Designing a minibinder against a Hydrogenophaga hemerythrin domain protein

A leucine near the end of a target helix was the most distinctive residue of this site: the starting binder gathered side chains around it and hydrogen-bonded to its backbone. The target was a hemerythrin domain-containing protein from Hydrogenophaga sp., and the binder was a helical minibinder of 88 residues.

Target sequence: MRPKCPPRVRDALDQLLLDHEQIRKLLRQYDQLRLTDETGAEGRAERVDDLCDALSRLAHLEEGIFYPAVRRVLGRTASAQATFCDHARLRGLIAQLDEMPPGDRACDAVVADMGDCVLPWMNAAPAKLFVAVRLAGLDTLTLGREMALRRRREPPAKRLKPVPGPTGSTWLAASGWPQPGRLASG

Starting binder: HPLSKEEIVEVGKEAMEDFPFKSEAVYKSFKNFLKLYSKADFEDPLAGLKSMYEKFFKEFKDAFPEEADEFKELYEAFIKKIEEKEAQ

The predicted pose of the binder on its target:
């Protein structure tokens, strides 16, 4: 007889991989519905809402929890900078979709652009960024507990919104700009 | 005389104390490498270290190509310290 195991909180990287898989599934589902006529408009609208919500949740976790931790363990390495998702572009694409009528065929091109924005990063992350942070000893279990608490305590999906007007700090988004702190070296 | 795993780990800490790190990624990754080594079991601790290094460095070089030479230099200094102590 097996002892009962308590539910485990997945580590941070596994949680991100699950988010990536959900986003891939939604993009595939939209691509299948894109081939339909007017009878598919409700399904297309639902996939757009699901995509925007899933990507917004992912981006908030990355900006608030994951990317700061990556910067602490990797500092200003070029590989870390090159692999961050372009959240500024993603904010613009979500804003465009939010302004379109549900199921509008104009959404097809914007969803395709959304895939072009996120798929290259999501596809590269397991072999590049995730390996790098594991080698550097990122505490993915502790970080995973932090992420799980954030998901639970703030369950409504908050849509990712365009960055407010021009300030020096708002251009720092997914460009890979180093943290305001300094790179420590021994 | 051949060093135990625990003695090798202590030599590794000494090598880190003596090394003029330029990269935080090298510092953090080598510290993690020693931690992983200390938790593993080997019939031959030095051969186990070298085998584990080959696997770790292959991944490290892919992830940190610009820092790979620094990591290797630290490892070579570590190996030299071990060999000096085993010769006593």
């Amino acid at each position: 007889m097996r002892p009962k195991c308590p539910p485990r909180v997945r580590d941070a990287l596994d949680q991100l991989l699950l988010d990536h898989e959900q986003i891939r599934k939604l993009l595939r589902q939209y691509d299948q519905l894109r081939l339909t006529d007017e009878t598919g408009a409700e399904g297309r609208a639902e996939r757009v809402d699901d995509l925007c919500d899933a990507l917004s949740r992912l981006a908030h976790l990355e900006e608030g929890i994951f990317y700061p931790a990556v910067r602490r363990v990797l500092g200003r390495t070029a590989s870390a900078q090159a692999t961050f998702c372009d959240h500024a572009r993603l904010r613009g694409l979500i804003a465009q979709l939010d302004e379109m009528p549900p199921g509008d065929r104009a959404c097809d091109a914007v969803v395709a652009d959304m895939g072009d924005c996120v798929l290259p990063w999501m596809n590269a992350a397991p072999a590049k960024l995730f390996v790098a942070v594991r080698l550097a000893g990122l505490d993915t279990l502790t970080l995973g507990r932090e992420m799980a608490l954030r998901r639970r305590r703030e369950p409504p999906a908050k849509r990712l919104k365009p960055v407010p007007g021009p300030t020096g700090s708002t251009w720092l988004a997914a460009s890979g700009w180093p943290q305001p702190g300094r790179l420590a070296s021994g | 005389h051949p060093l135990s795993k625990e003695e090798i780990v202590e030599v590794g800490k000494e090598a880190m104390e003596d090394f003029p790190f330029k990269s935080e990624a090298v510092y953090k990754s080598f510290k993690n490498f020693l931690k992983l080594y200390s938790k593993a079991d080997f019939e031959d601790p030095l051969a186990g270290l070298k085998s584990m290094y080959e696997k770790f460095f292959k991944e490290f070089k892919d992830a940190f190509p610009e820092e790979a030479d620094e990591f290797k230099e630290l490892y070579e200094a570590f190996i030299k310290k071990i060999e000096e102590k085993e010769a006593q």

The leucine, target L135, lay against binder F56, E59 and F64, while binder S29 and N32 bonded to its backbone. All structures and outcomes here were computed, and none was measured in an assay. Each variant was compared with the parent sequence, meaning the best design up to that point.

1. With E24→D, S29→A, F64→P and E66→K, predicted binding weakened greatly relative to the parent sequence. The variant could not be placed reliably. Alanine could not make serine's bond to target L135, and proline removed a ring that had rested on target L74, T77, A132 and L135. Either loss may have mattered.

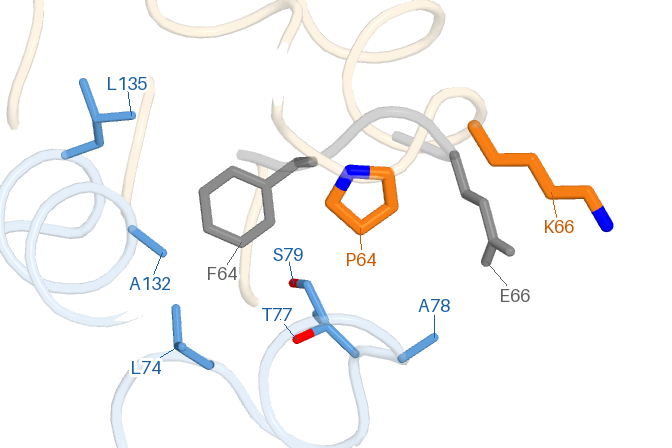
F64→P and E66→K overlaid on the parent pose near target L74, T77, A78 and L135, with old side chains gray, new ones orange and target residues blue. Each close-up shows one of several predicted models, with close polar atoms joined by dashes; a bond that most other predictions lack is treated as absent in the text.

2. K28→S, N32→D, E59→D and E66→M gave a far worse predicted binder, with no dependable pose. Binder N32 had bonded to the backbone of target R134 and L135. Aspartate lacks the amide's hydrogen-bond donor, a plausible cause that was not isolated.

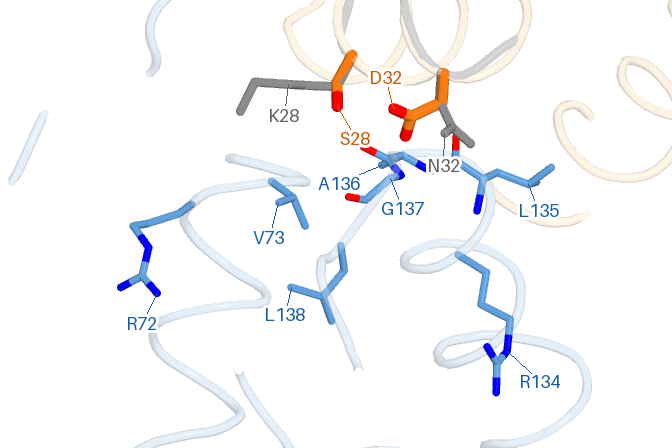
N32→D and K28→S overlaid on the parent pose near target R134, L135 and A136.

3. F21→L, E59→M, A63→W and F64→I made modelled binding much weaker. No trustworthy complex emerged. Binder A63 had sat against target A132, where tryptophan may have been too bulky.

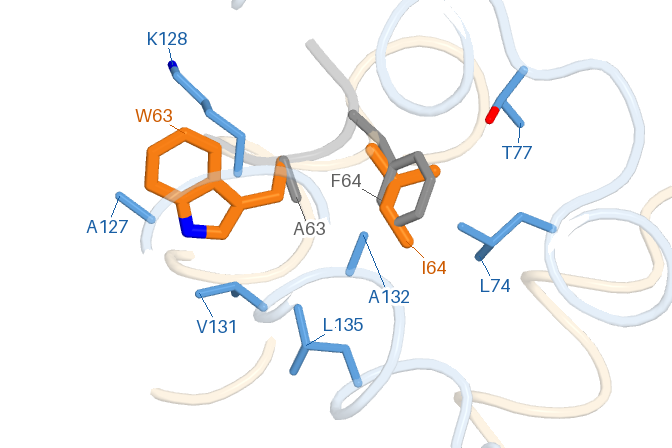
A63→W and F64→I near target K128, A132 and L135.

4. For F21→N, K28→Y, F60→I and E67→F, the model expected binding to fall. Binder K28 had leaned on target A136, while the other three only grazed the target. With the new placement uncertain, the contacts did not reveal a cause.

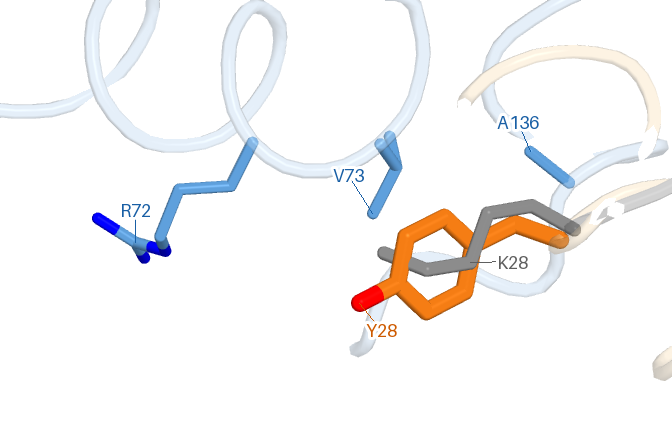
K28→Y beside target R72, V73 and A136.

5. With E24→T and E59→Q, predicted binding improved relative to the parent sequence. Binder E24 had only brushed target R72 and V73, whereas threonine settled against L74 and G75. Binder Q59 kept the contact with target L135. Removing charge beside these nonpolar residues may have helped at either position. Both edits were carried forward.

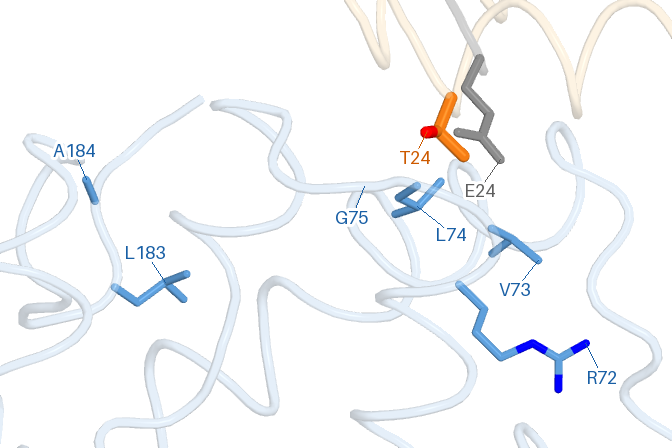
E24→T beside target R72, V73, L74 and G75.

6. P20→G and K28→H gave a far better predicted binder. Histidine kept lysine's contacts with target V73 and A136 and added a hydrogen bond to the R72 backbone, while binder T24 gained contact with target V73. This closer fit may explain the gain, although G20, which made no lasting target contact, could have helped by relaxing its binder loop. Both edits entered the parent sequence.

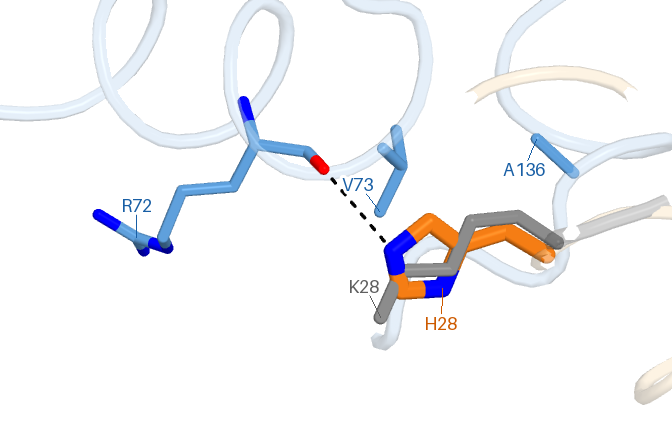
K28→H beside target R72, V73 and A136.

7. T24→S, S29→F, F60→N and F64→Y made computed binding much weaker. The binder adopted a different pose. Its T24 had lain against target V73, L74 and G75, but S24 bonded to target D98 and M100, and the other new side chains made only glancing contacts elsewhere. The edits probably spoiled the original fit.

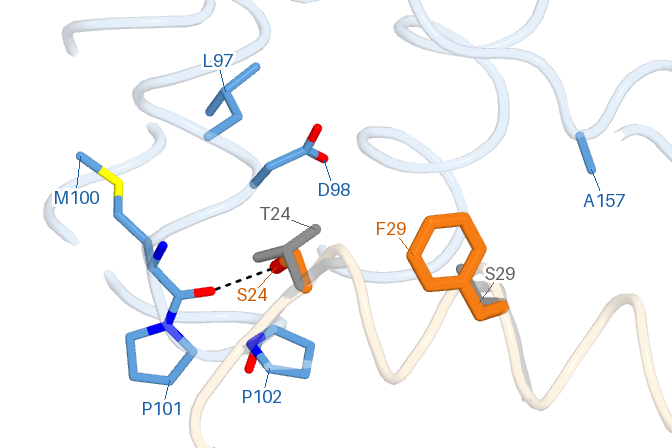
T24→S and S29→F near target D98, M100 and A157, with the old binder overlaid on the new pose.

8. For E14→K, F21→T, F64→L and F71→L, the model expected binding to rise. Of these positions, only 64 touched the target consistently: leucine kept target A132 and exchanged L74, T77 and L135 for A78 and Q81. Binder A25 gained a backbone-to-backbone bond with target L74, and binder N32 and F60 settled against target A136 and L135, respectively. The smaller leucine may have allowed closer seating, though it was not tested alone. All four edits were retained.

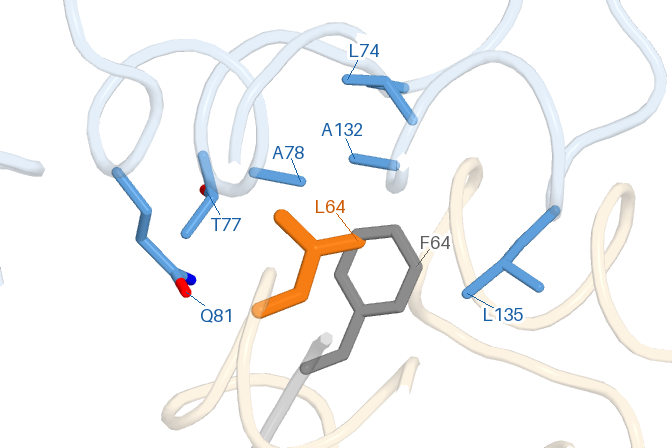
F64→L among target L74, T77, A78, Q81, A132 and L135.

9. With A25→V and E84→K, predicted binding was essentially unchanged. Valine reached target A78 but lost the backbone bond to L74, and a salt bridge between binder D62 and target K128 disappeared. Added packing perhaps offset the polar losses; binder position 84 had no steady role at the interface. The parent sequence stood.

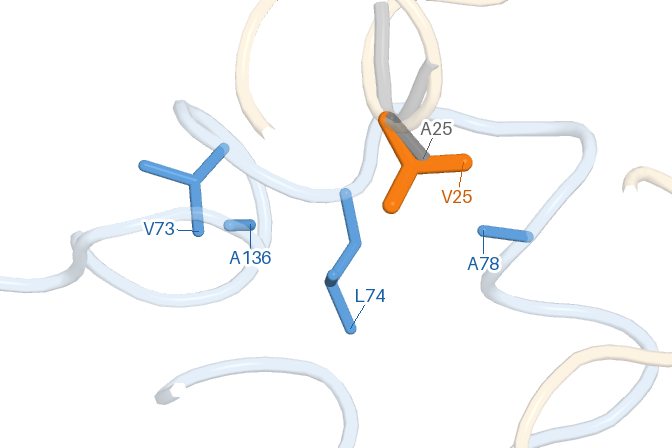
A25→V beside target L74 and A78.

10. F56→I and L64→Y gave a much worse predicted binder, whose placement was unresolved. Isoleucine removed a ring from beside target L135, and tyrosine may have crowded the space that leucine had occupied against target A78, Q81 and A132.

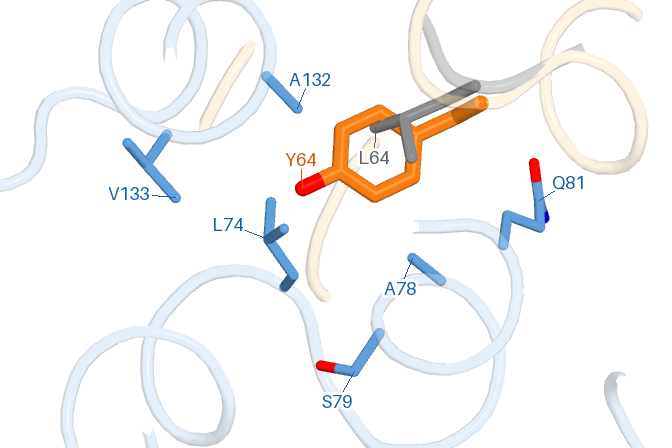
L64→Y overlaid on the parent pose near target A78, Q81 and A132.

11. T24→Q, N32→L, D62→Q and L64→S made modelled binding far weaker. No reliable pose remained, but chemistry suggested several costs. Leucine could not reproduce asparagine's bonds to the target backbone, glutamine could not form a salt bridge with target K128, and serine offered little nonpolar surface.

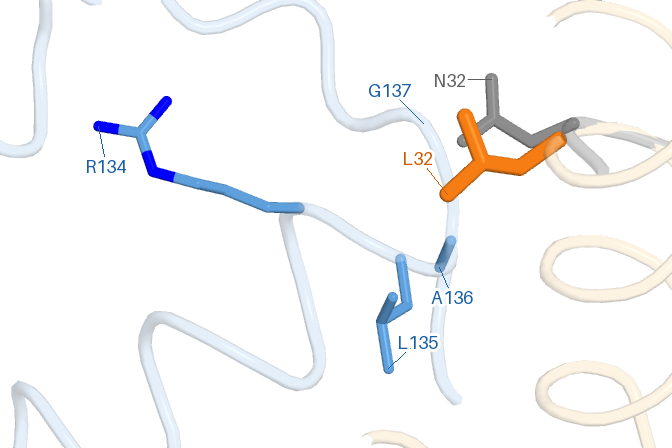
N32→L overlaid on the parent pose near target R134, L135 and G137.

12. For Q59→Y, L64→V, P65→Q and E67→H, the model expected binding to fall sharply. It found no convincing complex. Binder L64, P65 and E67 had all faced target Q81, with E67 hydrogen-bonded to it, so this patch may have been disrupted. Tyrosine beside target L135 could also have contributed.

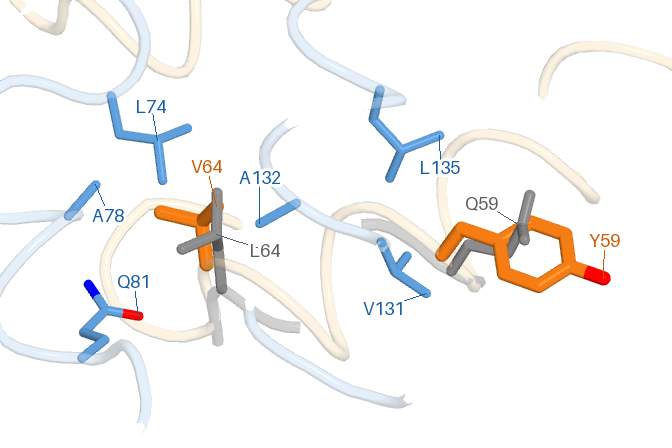
L64→V and Q59→Y overlaid on the parent pose near target Q81, A132 and L135.

13. With S29→L and P65→T, predicted binding weakened relative to the parent sequence. Leucine pressed against target L135 and A136, which serine had only skimmed, and the binder backbone at T65 bonded to target Q81. However, binder A25 lost its bond to target L74, and binder D62 its salt bridge to target K128. The local gains apparently cost more elsewhere.

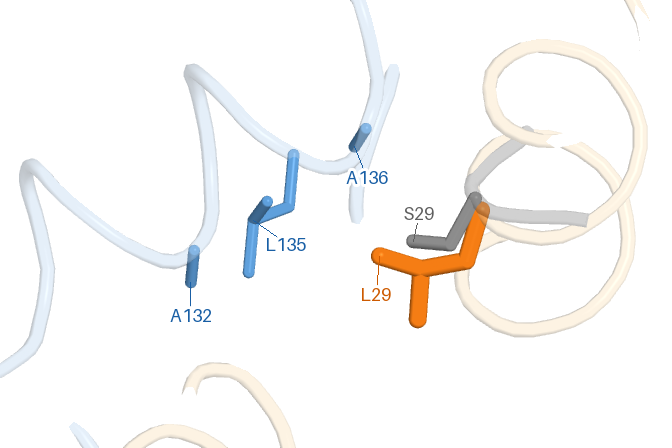
S29→L beside target A132, L135 and A136.

14. S29→D and E67→L gave a far worse predicted binder that could not be positioned with confidence. Aspartate may have put an unpaired charge near target L135 and A136, while leucine could not keep glutamate's hydrogen bond to target Q81.

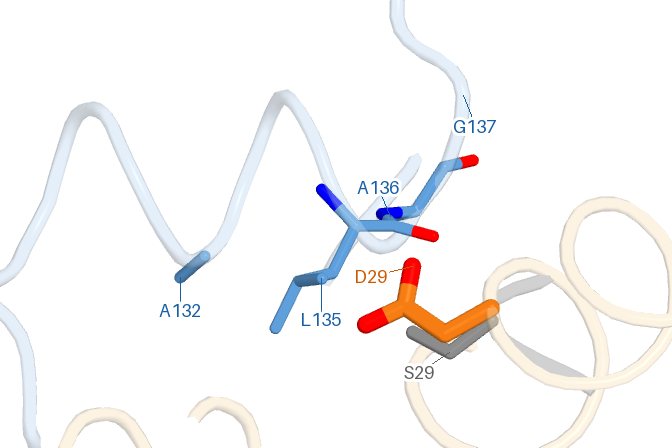
S29→D overlaid on the parent pose near target L135 and A136.

15. A63→W and E66→Q made computed binding much weaker. Alanine had fitted against target V131 and A132; tryptophan lay on K128 instead. Binder position 66 lost its hold on target Q81, binder D62 its bonds to target K128, and binder A25 its bond to target L74. The large ring may have wedged the surfaces apart, consistent with variant 3, though neither variant isolated it.

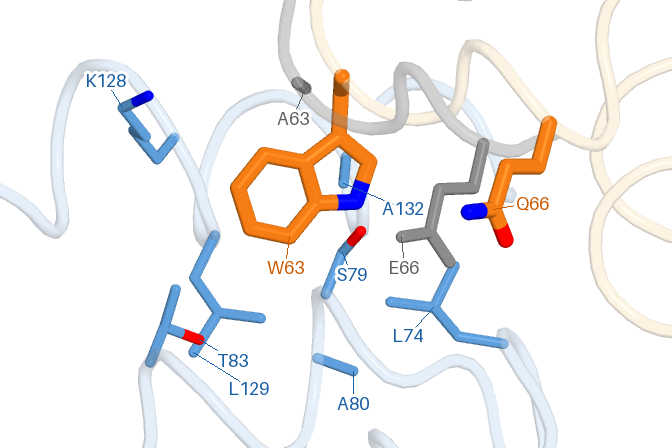
A63→W and E66→Q near target L74, K128 and A132.

16. For H28→W, N32→H, Q59→F and E67→A, the model expected binding to fall steeply. The pose was uncertain. Larger rings may have crowded target V73, L135 and A136, and alanine removed the side chain that had bonded to target Q81.

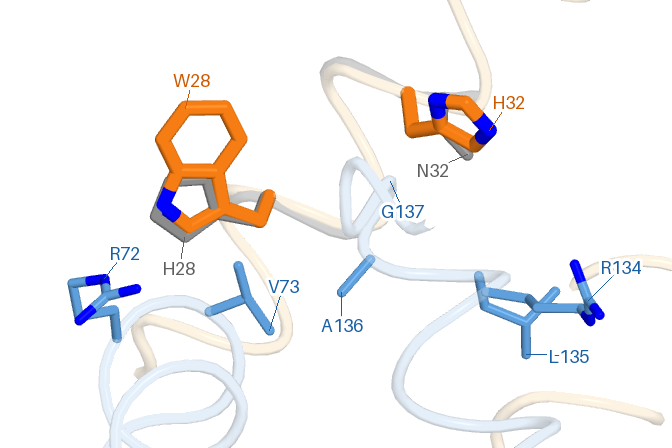
H28→W and N32→H overlaid on the parent pose near target V73, L135 and A136.

17. With F56→Y and F60→Q, predicted binding weakened greatly, and no credible placement was found. Both binder phenylalanines had rested against target L135. Polar groups probably suited that leucine poorly, or disturbed the binder's own core.

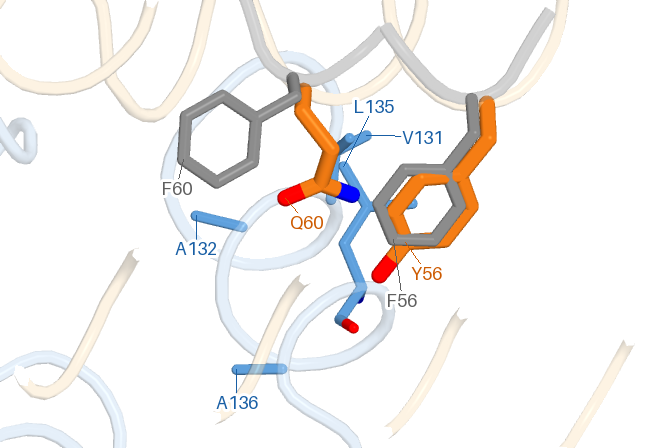
F60→Q and F56→Y overlaid on the parent pose near target V131, A132 and L135.

18. S29→Y and N32→T gave a much worse predicted binder, without a settled pose. Tyrosine may have been too large beside target L135 and A136, and threonine too short to reach the target backbone as asparagine had.

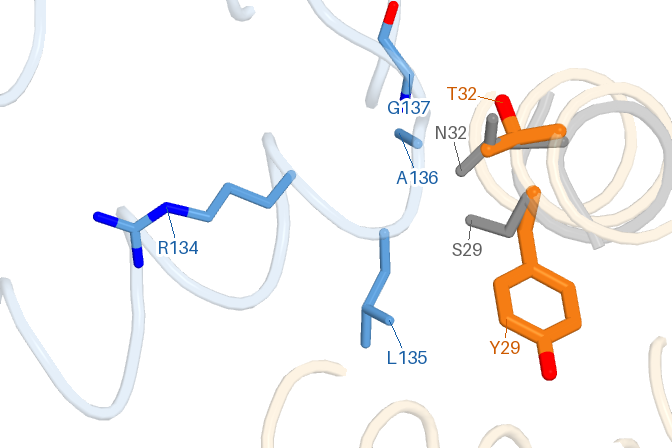
N32→T and S29→Y near target R134, L135, A136 and G137.

The best design was variant 8, whose predicted binding was far better than that of the start, with a confidently modelled interface. It carried E14→K, P20→G, F21→T, E24→T, K28→H, E59→Q, F64→L and F71→L.

Final binder: HPLSKEEIVEVGKKAMEDFGTKSTAVYHSFKNFLKLYSKADFEDPLAGLKSMYEKFFKQFKDALPEEADELKELYEAFIKKIEEKEAQ

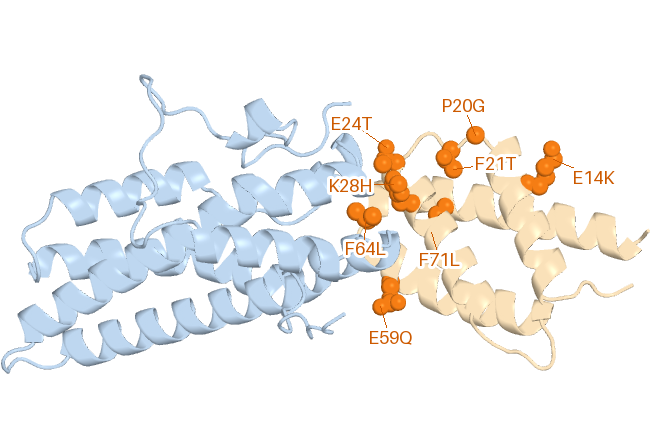
The final complex, with the target pale blue, the binder pale orange and side chains that differ from the start as orange spheres.

The predictions favored a close nonpolar fit bordered by hydrogen bonds. At the centre, binder F56, F60 and the neutral Q59 surrounded target L135, while the amide of binder N32 bonded to the backbone of target R134 and L135. On one flank, compact binder residues T24 and A25 met target L74, with valine tolerated at 25, and binder H28 covered target V73 and A136, although its bond to R72 did not persist. On the other, the predictions favored a small binder residue at 63 against target V131 and A132, leucine at 64, an acid at 62 for target K128, and glutamates at 66 and 67 beside target Q81.

Variants fared worse in the predictions when they put bulk at binder position 29 or 63, added charge at 29, made 56 and 60 polar, or replaced N32, L64 or E67. Because edits always came in groups, these preferences for individual positions remain inferences.